# Tuning a minibinder against a putative head tail adaptor

Target, a putative head tail adaptor from unclassified Caudoviricetes: MAKSVRTGEMRTAVEFYSVEHGINANGFPTETEKALFSGPVACKWVTAHGSEAMENMRLNLEQTATLTTRYTPKITVRSRCRRKDDPAGQEWEIVNLNDVEGRHKTLEIYVRRVVKA

Starting binder, 70 residues: SSEREREKARLWEEVDRLDERIDVAVDELYEVEHSPDANSPAGKKRKAELKAEIKKLEAERSKPFWKIFQ

The predicted pose of the binder on its target:
């Protein structure tokens, strides 16, 4: 029987946040991060690999991943995230969202690695 | 430390028990939503009860989960 991702598969701790833009006292642009939740969100995390990863490398695209978690309206395509278990703090940006079957139960989140210039 | 690792093991056991309960409730909600009585008064009441139970269990799950990653 085809069923949605089980809760027990959601074992990756992911911090979601928005980036707020402002201006400091000297008139220069600043960015601040505002957490979307009071703590990390449990997600299933699947990093692209195999033929998909090879195609991304060939096209000079950054690494991608698919996250699955419980549905929430707080996460938008303007949100970013970090894995709690990544000491380097690699930032990922959201490229798409899918409310699975439109049922407001499971959210698929498609992310790509943010590349520093 | 070995004490922190034992604490994490206990926290994961708590998370695992909550995950089993959540998955059972989610499965039951799916069955009710796909039953012929889904939109009856009893079906609507049962769906609301299951949604509330899932929300409660997810809140209970978040505490041990957050502690694992502190």
């Amino acid at each position: 029987m085809a069923k949605s991702v089980r809760t027990g598969e959601m074992r990756t701790a992911v911090e979601f946040y928005s980036v707020e833009h402002g201006i400091n006292a000297n008139g220069f642009p600043t960015e601040t991060e505002k957490a979307l939740f009071s703590g990390p969100v449990a997600c299933k995390w699947v990093t692209a690999h195999g033929s998909e990863a090879m195609e991304n490398m060939r096209l000079n695209l950054e690494q991608t991943a698919t996250l699955t978690t419980r549905y929430t309206p707080k996460i938008t395509v303007r949100s970013r995230c970090r894995r709690k278990d990544d000491p380097a703090g690699q930032e990922w940006e959201i490229v798409n969202l899918n409310d699975v079957e439109g049922r407001h139960k499971t959210l698929e989140i498609y992310v790509r690695r943010v590349v520093k210039a | 430390s070995s004490e922190r690792e034992r604490e994490k093991a206990r926290l994961w056991e708590e998370v695992d028990r909550l995950d089993e309960r959540i998955d059972v409730a989610v499965d039951e909600l799916y069955e009710v939503e796909h039953s012929p009585d889904a939109n009856s008064p009893a079906g609507k009441k049962r769906k609301a009860e299951l949604k509330a139970e899932i929300k409660k269990l997810e809140a209970e799950r978040s505490k041990p989960f957050w502690k694992i990653f502190q």

The target site is rich in positive charge, from Arg6, Arg103 and Lys105 in loops and Arg11 and Arg70 on strands. It also offers small, uncharged residues: helical Thr7, strand residues Ala13 and Ala42, and loop residues Gly39 and Pro40. The binder, in which every substitution is made, faces this surface with two helices. All structures and binding outcomes here are computed predictions, not measurements.

## Trial 1

Problem: After E58K, does the binder bind the target more or less avidly?

Solution: Less avidly, the prediction suggests. Glu58, on binder helix 2, forms a salt bridge with target Arg70. Lysine would put like charges together, a likely cause, although the variant cannot be placed reliably on the target. The starting design stays.

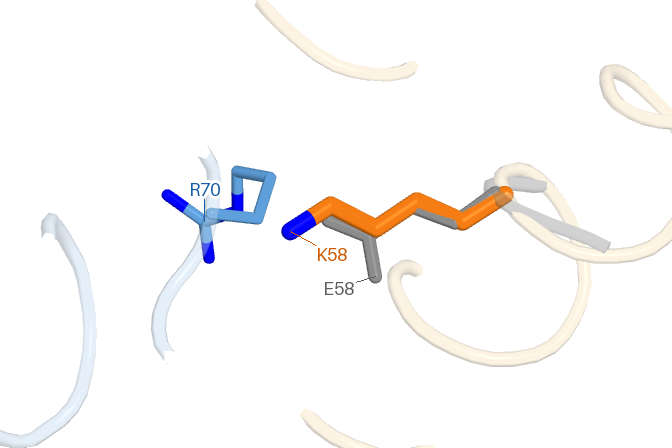
E58K laid onto the earlier pose near target Arg70, with the old side chain gray, the new one orange and target residues blue. Each close-up shows one of several predicted models, with close polar atoms joined by dashes; the discussion ignores those that don't recur across predictions.

## Trial 2

Problem: Does D23S + F69Y leave the binder's affinity intact?

Solution: No, predicted affinity drops. Asp23, on binder helix 1, pairs with target Arg6 and hydrogen-bonds to target Thr7, while Phe69, on helix 2, rests against target Ala13 and Lys84. Short, neutral serine probably cannot replace aspartate's bonds, but the new pose is uncertain and neither substitution is isolated. Both are discarded.

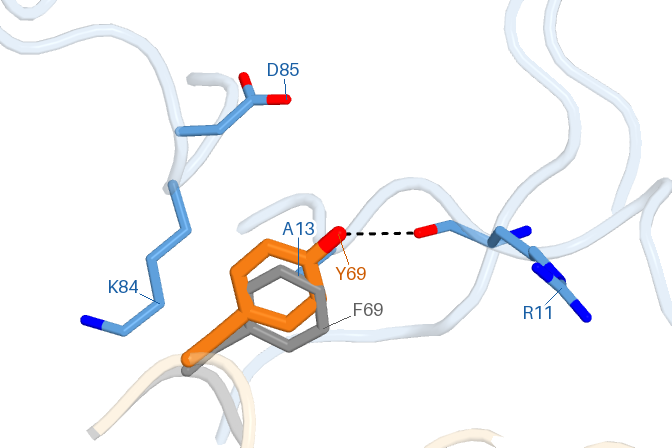
F69Y beside target Arg11, Ala13, Lys84 and Asp85.

## Trial 3

Problem: How does D37E + E53L + W66Q stack up against the best design so far?

Solution: Ahead of it in predicted binding. On binder helix 2, Gln66 gives up tryptophan's contact with target Ser38 but still lies against Gly39 and Pro40, hydrogen-bonding to the latter's backbone. Binder Arg61 gains a bond to the target's Thr7 backbone. Binder positions 37, in the loop, and 53, on helix 2, make no lasting contact before or after. A smaller polar residue may suit the target loop, though credit cannot be assigned. All three carry forward.

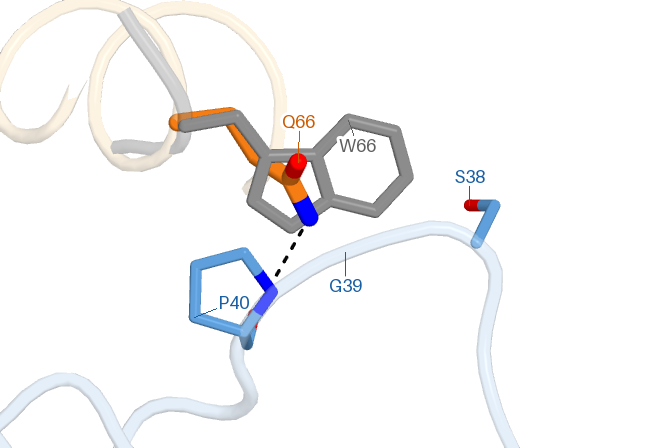
W66Q beside target Ser38, Gly39 and Pro40.

## Trial 4

Problem: If E58Y were made, would you call the result a stronger or weaker binder?

Solution: Stronger, as modelled. Binder Tyr58 loses glutamate's salt bridge but still packs against target Arg70, and also reaches target Thr7. Its broad ring plausibly supplies enough packing to outweigh the lost charge pair. Tyr58 is kept.

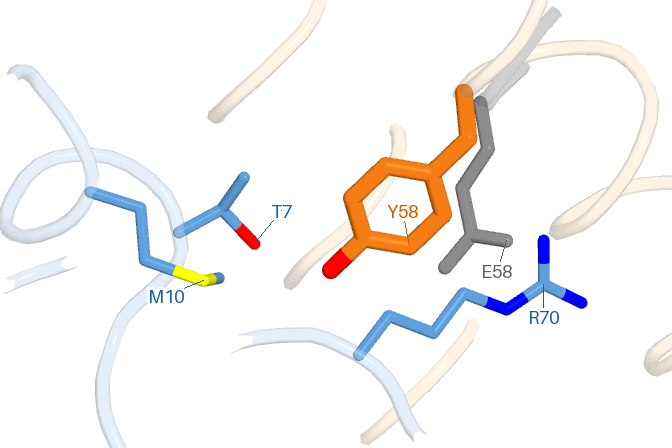
E58Y with target Thr7, Met10 and Arg70.

## Trial 5

Problem: After D16G + F65Y, is binding more or less avid?

Solution: Less avid, by prediction. On binder helix 1, Gly16 loses aspartate's salt bridge to target Arg11. On helix 2, Phe65 covers target Arg11, Thr12, Ala13 and Ala42, whereas tyrosine meets Val41 and Ala42 and bonds to the Ala42 backbone. The whole pose shifts, suggesting that one or both original residues help position the binder. Neither substitution is kept.

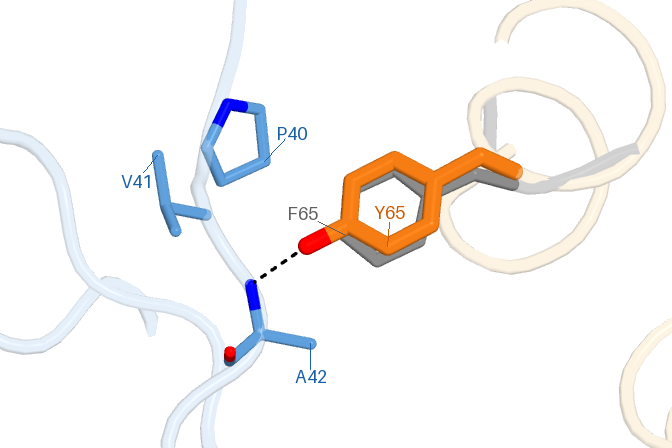
F65Y near target Pro40, Val41 and Ala42, with the old binder laid onto the new pose.

## Trial 6

Problem: Does Y30W + F65V + F69W leave affinity intact?

Solution: No, computed affinity falls. Binder position 30, on helix 1, trades packing and a backbone bond at target Ala2 for contact with target Arg103. Binder Val65 only grazes target Pro40, while binder Trp69 spreads over target Thr12, Ala13, Pro40 and Ala42 in an altered pose. Tryptophan thus takes over much of the surface under binder Phe65, apparently without compensating. The set is dropped.

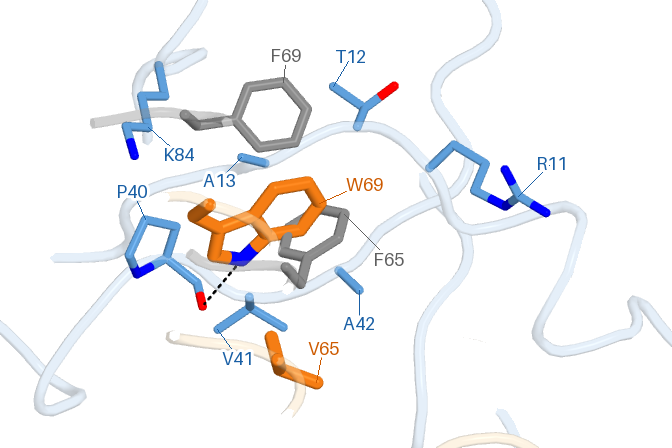
F69W and F65V among target residues including Thr12, Ala13, Pro40, Ala42 and Lys84.

## Trial 7

Problem: How does D19G + V26S compare with the best design so far on binding?

Solution: It is predicted to come out ahead. On binder helix 1, Asp19 packs against target Thr7, which glycine hardly reaches. Binder Val26 brushes target Ser4, and serine has no steady partner. Binder Ile22 and Tyr58 also lose their packing on target Thr7. These contacts do not explain the gain. Both substitutions carry forward.

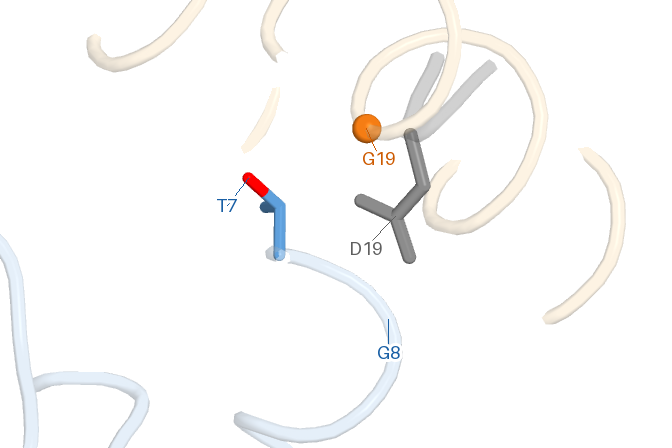
D19G beside target Thr7 and Gly8.

## Trial 8

Problem: Would G19D + Y58E + Q66W make a stronger or weaker binder?

Solution: A far weaker one, in the prediction. These reversions return binder Asp19 to target Thr7 and Gly8, restore binder Glu58's salt bridge to target Arg70, and extend binder Trp66 to target Ser38. However, binder positions 66 and 61 lose their hydrogen bonds to the target backbone at Pro40 and Thr7, respectively. Those bonds may matter more than the regained contacts. The reversions are discarded.

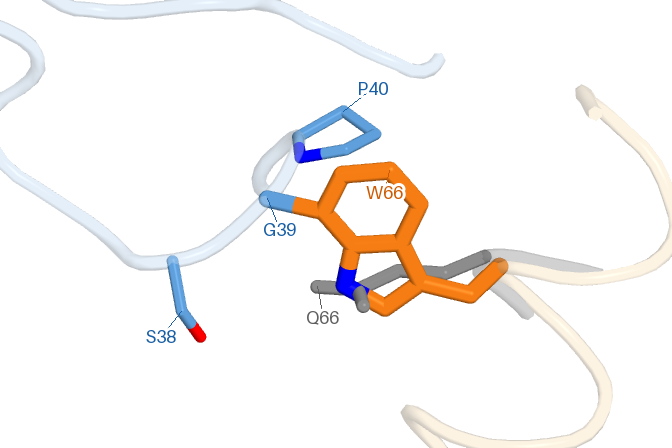
Q66W against target Ser38, Gly39 and Pro40.

## Trial 9

Problem: After D23W + E33Q, does the binder hold the target more or less avidly?

Solution: Much less avidly, as computed, and no dependable pose emerges. Binder helix 1 loses two acids: Asp23, which engages target Arg6 and Thr7, and Glu33, which pairs with target Arg103. Bulky tryptophan probably cannot fit aspartate's polar niche. Trial 2 points the same way, though neither trial isolates position 23. The pair is dropped.

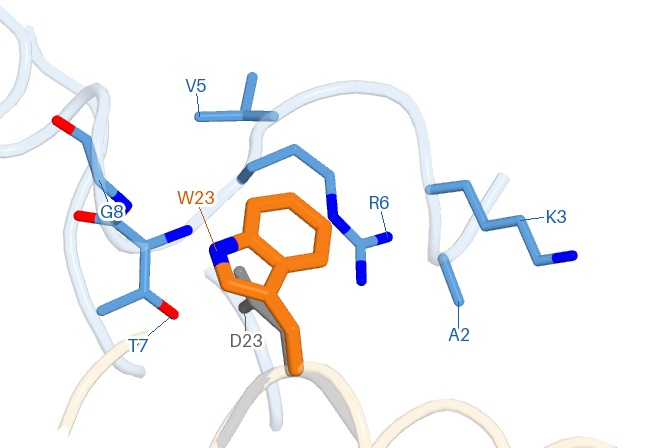
D23W laid onto the earlier pose, near target residues including Lys3, Arg6 and Thr7.

## Trial 10

Problem: Does I22L + R61Y leave affinity intact?

Solution: Predicted affinity actually increases. On binder helix 1, Ile22 only skims target Thr7, whereas leucine packs against target Arg70. On helix 2, Tyr61 exchanges arginine's bonds to the target's Thr7 and Met10 backbone for packing that spans Thr7 and Ala42. Binder Asp23 and Ser26 now both bond to target Arg70, although binder Glu33 loses its salt bridge. Better packing and less positive charge facing a basic surface may both help. Both substitutions are kept.

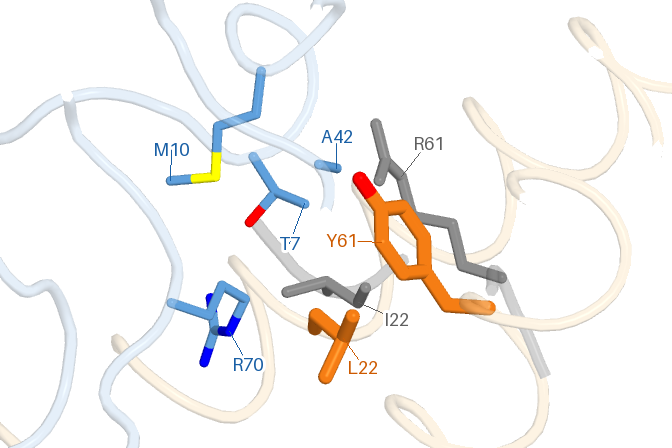
R61Y and I22L with target Thr7, Met10, Ala42 and Arg70.

## Trial 11

Problem: Where does Y61Q + F69Y stand against the best design so far?

Solution: Far behind in predicted binding. Binder Gln61 leaves target Ala42 and scarcely meets Thr7, while binder Leu22 and Asp23 lose their hold on target Arg70. Binder Tyr69 adds contact with target Lys84 and a bond to the target's Arg11 backbone. Those additions seem insufficient to replace the packing around the ring at 61. Neither substitution is kept.

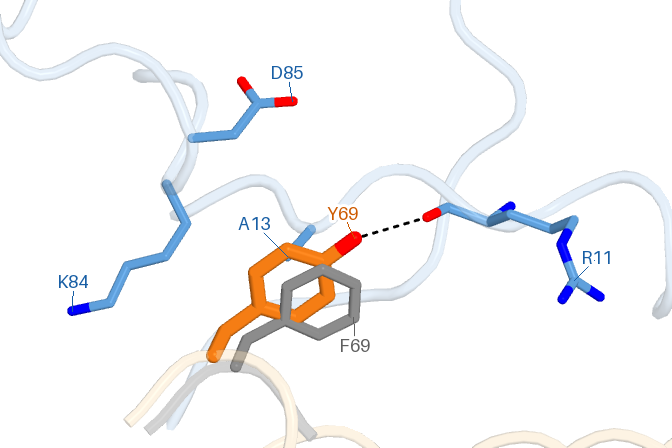
F69Y with target Arg11, Ala13, Lys84 and Asp85.

## Trial 12

Problem: If E13P + S26V were made, would the binder be stronger or weaker?

Solution: Weaker, as modelled. Binder Val26 still touches target Lys105 but lacks the hydroxyl that bonds to target Arg70. Salt bridges from binder Asp23 to target Arg70 and binder Asp27 to target Lys105 also vanish. Binder position 13 has no steady contact either way, but proline could distort helix 1, so either substitution may be responsible. Both are discarded.

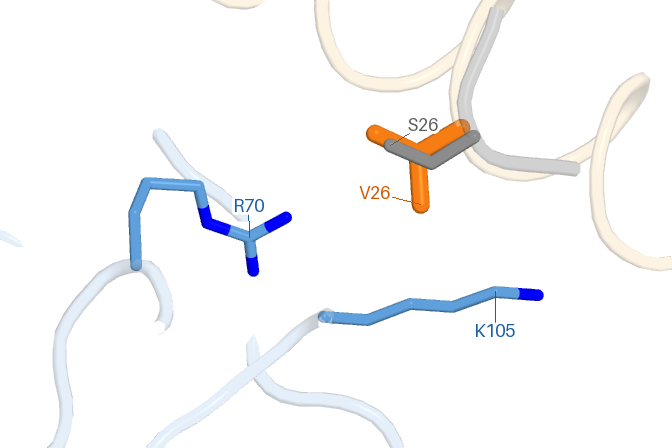
S26V near target Arg70 and Lys105.

## Trial 13

Problem: After D16N + D27E, is binding more or less avid?

Solution: Apparently neither; predicted binding looks about the same. Binder Asn16 replaces the salt bridge to target Arg11 with a hydrogen bond. Further along helix 1, the longer Glu27 keeps the bridge to target Lys105 and adds one to target Arg103. The changes may offset each other, or both may matter little. The best design so far stays.

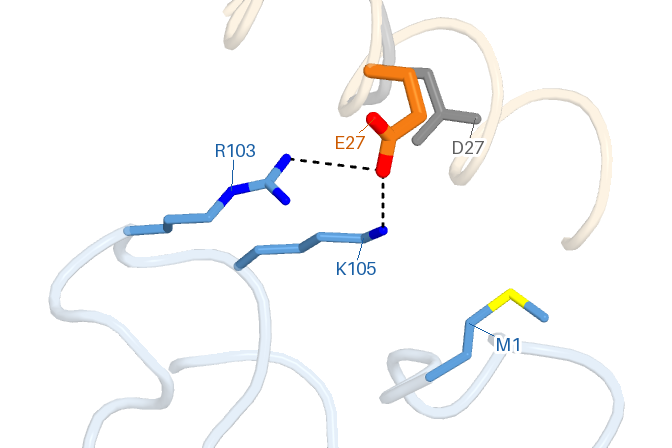
D27E with target Met1, Arg103 and Lys105.

## Trial 14

Problem: Does Y30L + Y58H + F65M leave affinity intact?

Solution: No, affinity is expected to drop. Binder Leu30 retains target Arg103 but loses Met1, and binder His58 hardly reaches target Arg70. Of phenylalanine's target partners Arg11, Ala13 and Ala42, binder Met65 keeps only the last. Binder Phe69 gains packing while Tyr61 and Gln66 lose some. Reduced aromatic coverage is a plausible cause. All three are dropped.

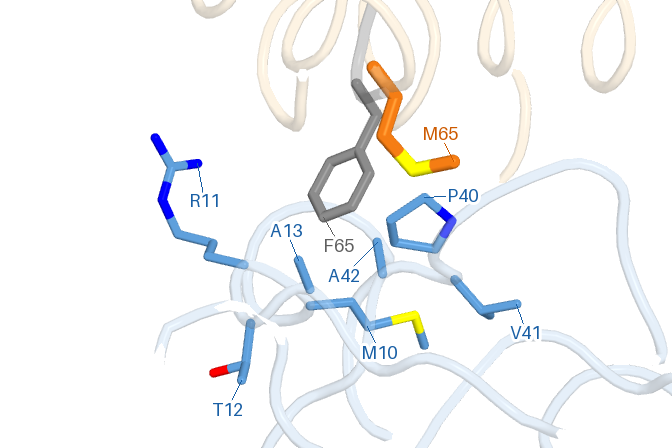
F65M among target residues including Arg11, Ala13, Pro40 and Ala42.

## Trial 15

Problem: How does Y30L + F65Y stack up against the best design so far?

Solution: Far behind on computed binding. Binder Leu30 again loses target Met1. Binder Tyr65 bonds to the target backbone at Thr12 and Ala13 but stops packing against Arg11. The bridge from binder Asp23 to target Arg70 disappears, as does the bond from binder Gln66 to target Pro40. Accommodating the added hydroxyl may disturb the wider interface, though its effect is not isolated. Neither substitution is kept.

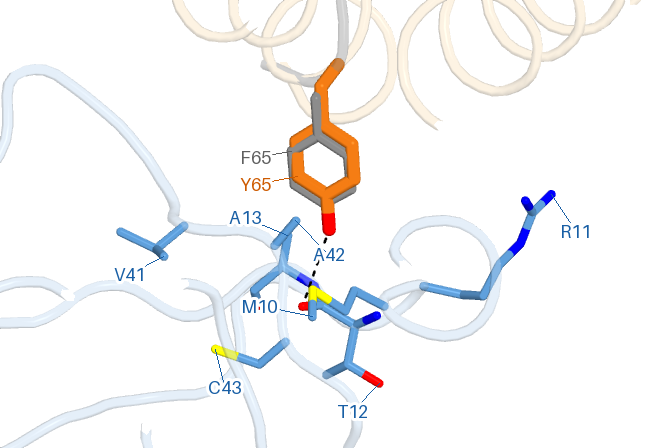
F65Y among target residues including Arg11, Thr12, Ala13 and Ala42.

## Trial 16

Problem: Would D16E + Y58W give a stronger or weaker binder?

Solution: Much weaker, by prediction. Binder Glu16 preserves the salt bridge to target Arg11, and binder Trp58 still lies against target Arg70. Both side chains are larger and might fit less comfortably, but the contacts do not account for the loss. The pair is discarded.

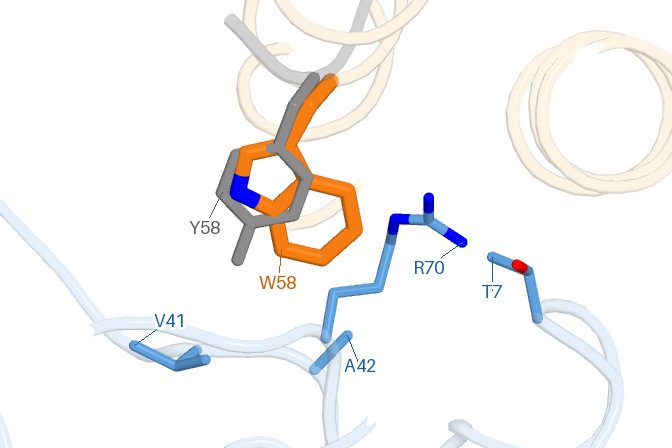
Y58W with target Thr7, Val41, Ala42 and Arg70.

## The resulting design

The best design overall comes from trial 10. It carries D19G + I22L + V26S + D37E + E53L + E58Y + R61Y + W66Q and is predicted to bind far better than the start, with a confidently modelled interface.

Final sequence: SSEREREKARLWEEVDRLGERLDVASDELYEVEHSPEANSPAGKKRKAELKALIKKLYAEYSKPFQKIFQ

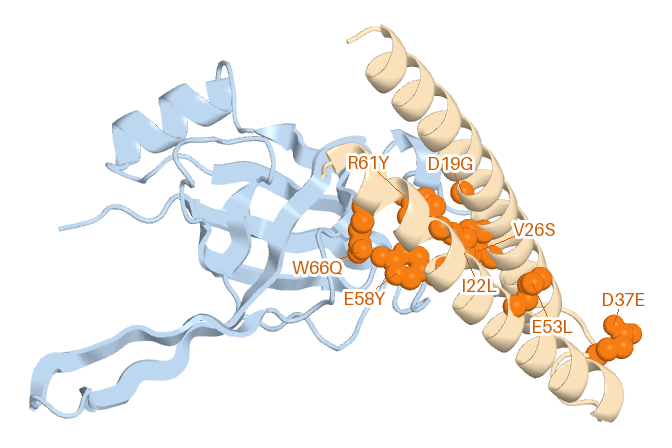
The final complex, with the target pale blue, the binder pale orange and side chains that differ from the start as orange spheres.

## What this target wants

On binder helix 1, the predictions favor compact polar partners for the target's basic residues. Asp23 engages target Thr7 and Arg70, Ser26 bonds to target Arg70, and Asp16 and Asp27 pair with target Arg11 and Lys105. Asn16 together with Glu27 is tolerated. Leu22 adds packing against target Arg70, and Tyr30 against target Met1 and Arg103.

On binder helix 2, they favor aromatic packing: Tyr58 on target Arg70, Tyr61 on target Thr7 and Ala42, Phe65 across target Arg11, Ala13 and Ala42, and Phe69 on target Ala13. Gln66 supplies a hydrogen bond to the target's Pro40 backbone.

Only binder position 58 is tested alone, and there the predictions prefer tyrosine to glutamate, and glutamate to lysine. The other warnings come from combined substitutions and are less certain. In the binder, the predictions argue against replacing Asp23 or Phe65, removing the ring at 61, enlarging positions 16 and 58 together, or putting proline in helix 1. They also caution against chasing an extra hydrogen bond or salt bridge at the expense of the surrounding fit.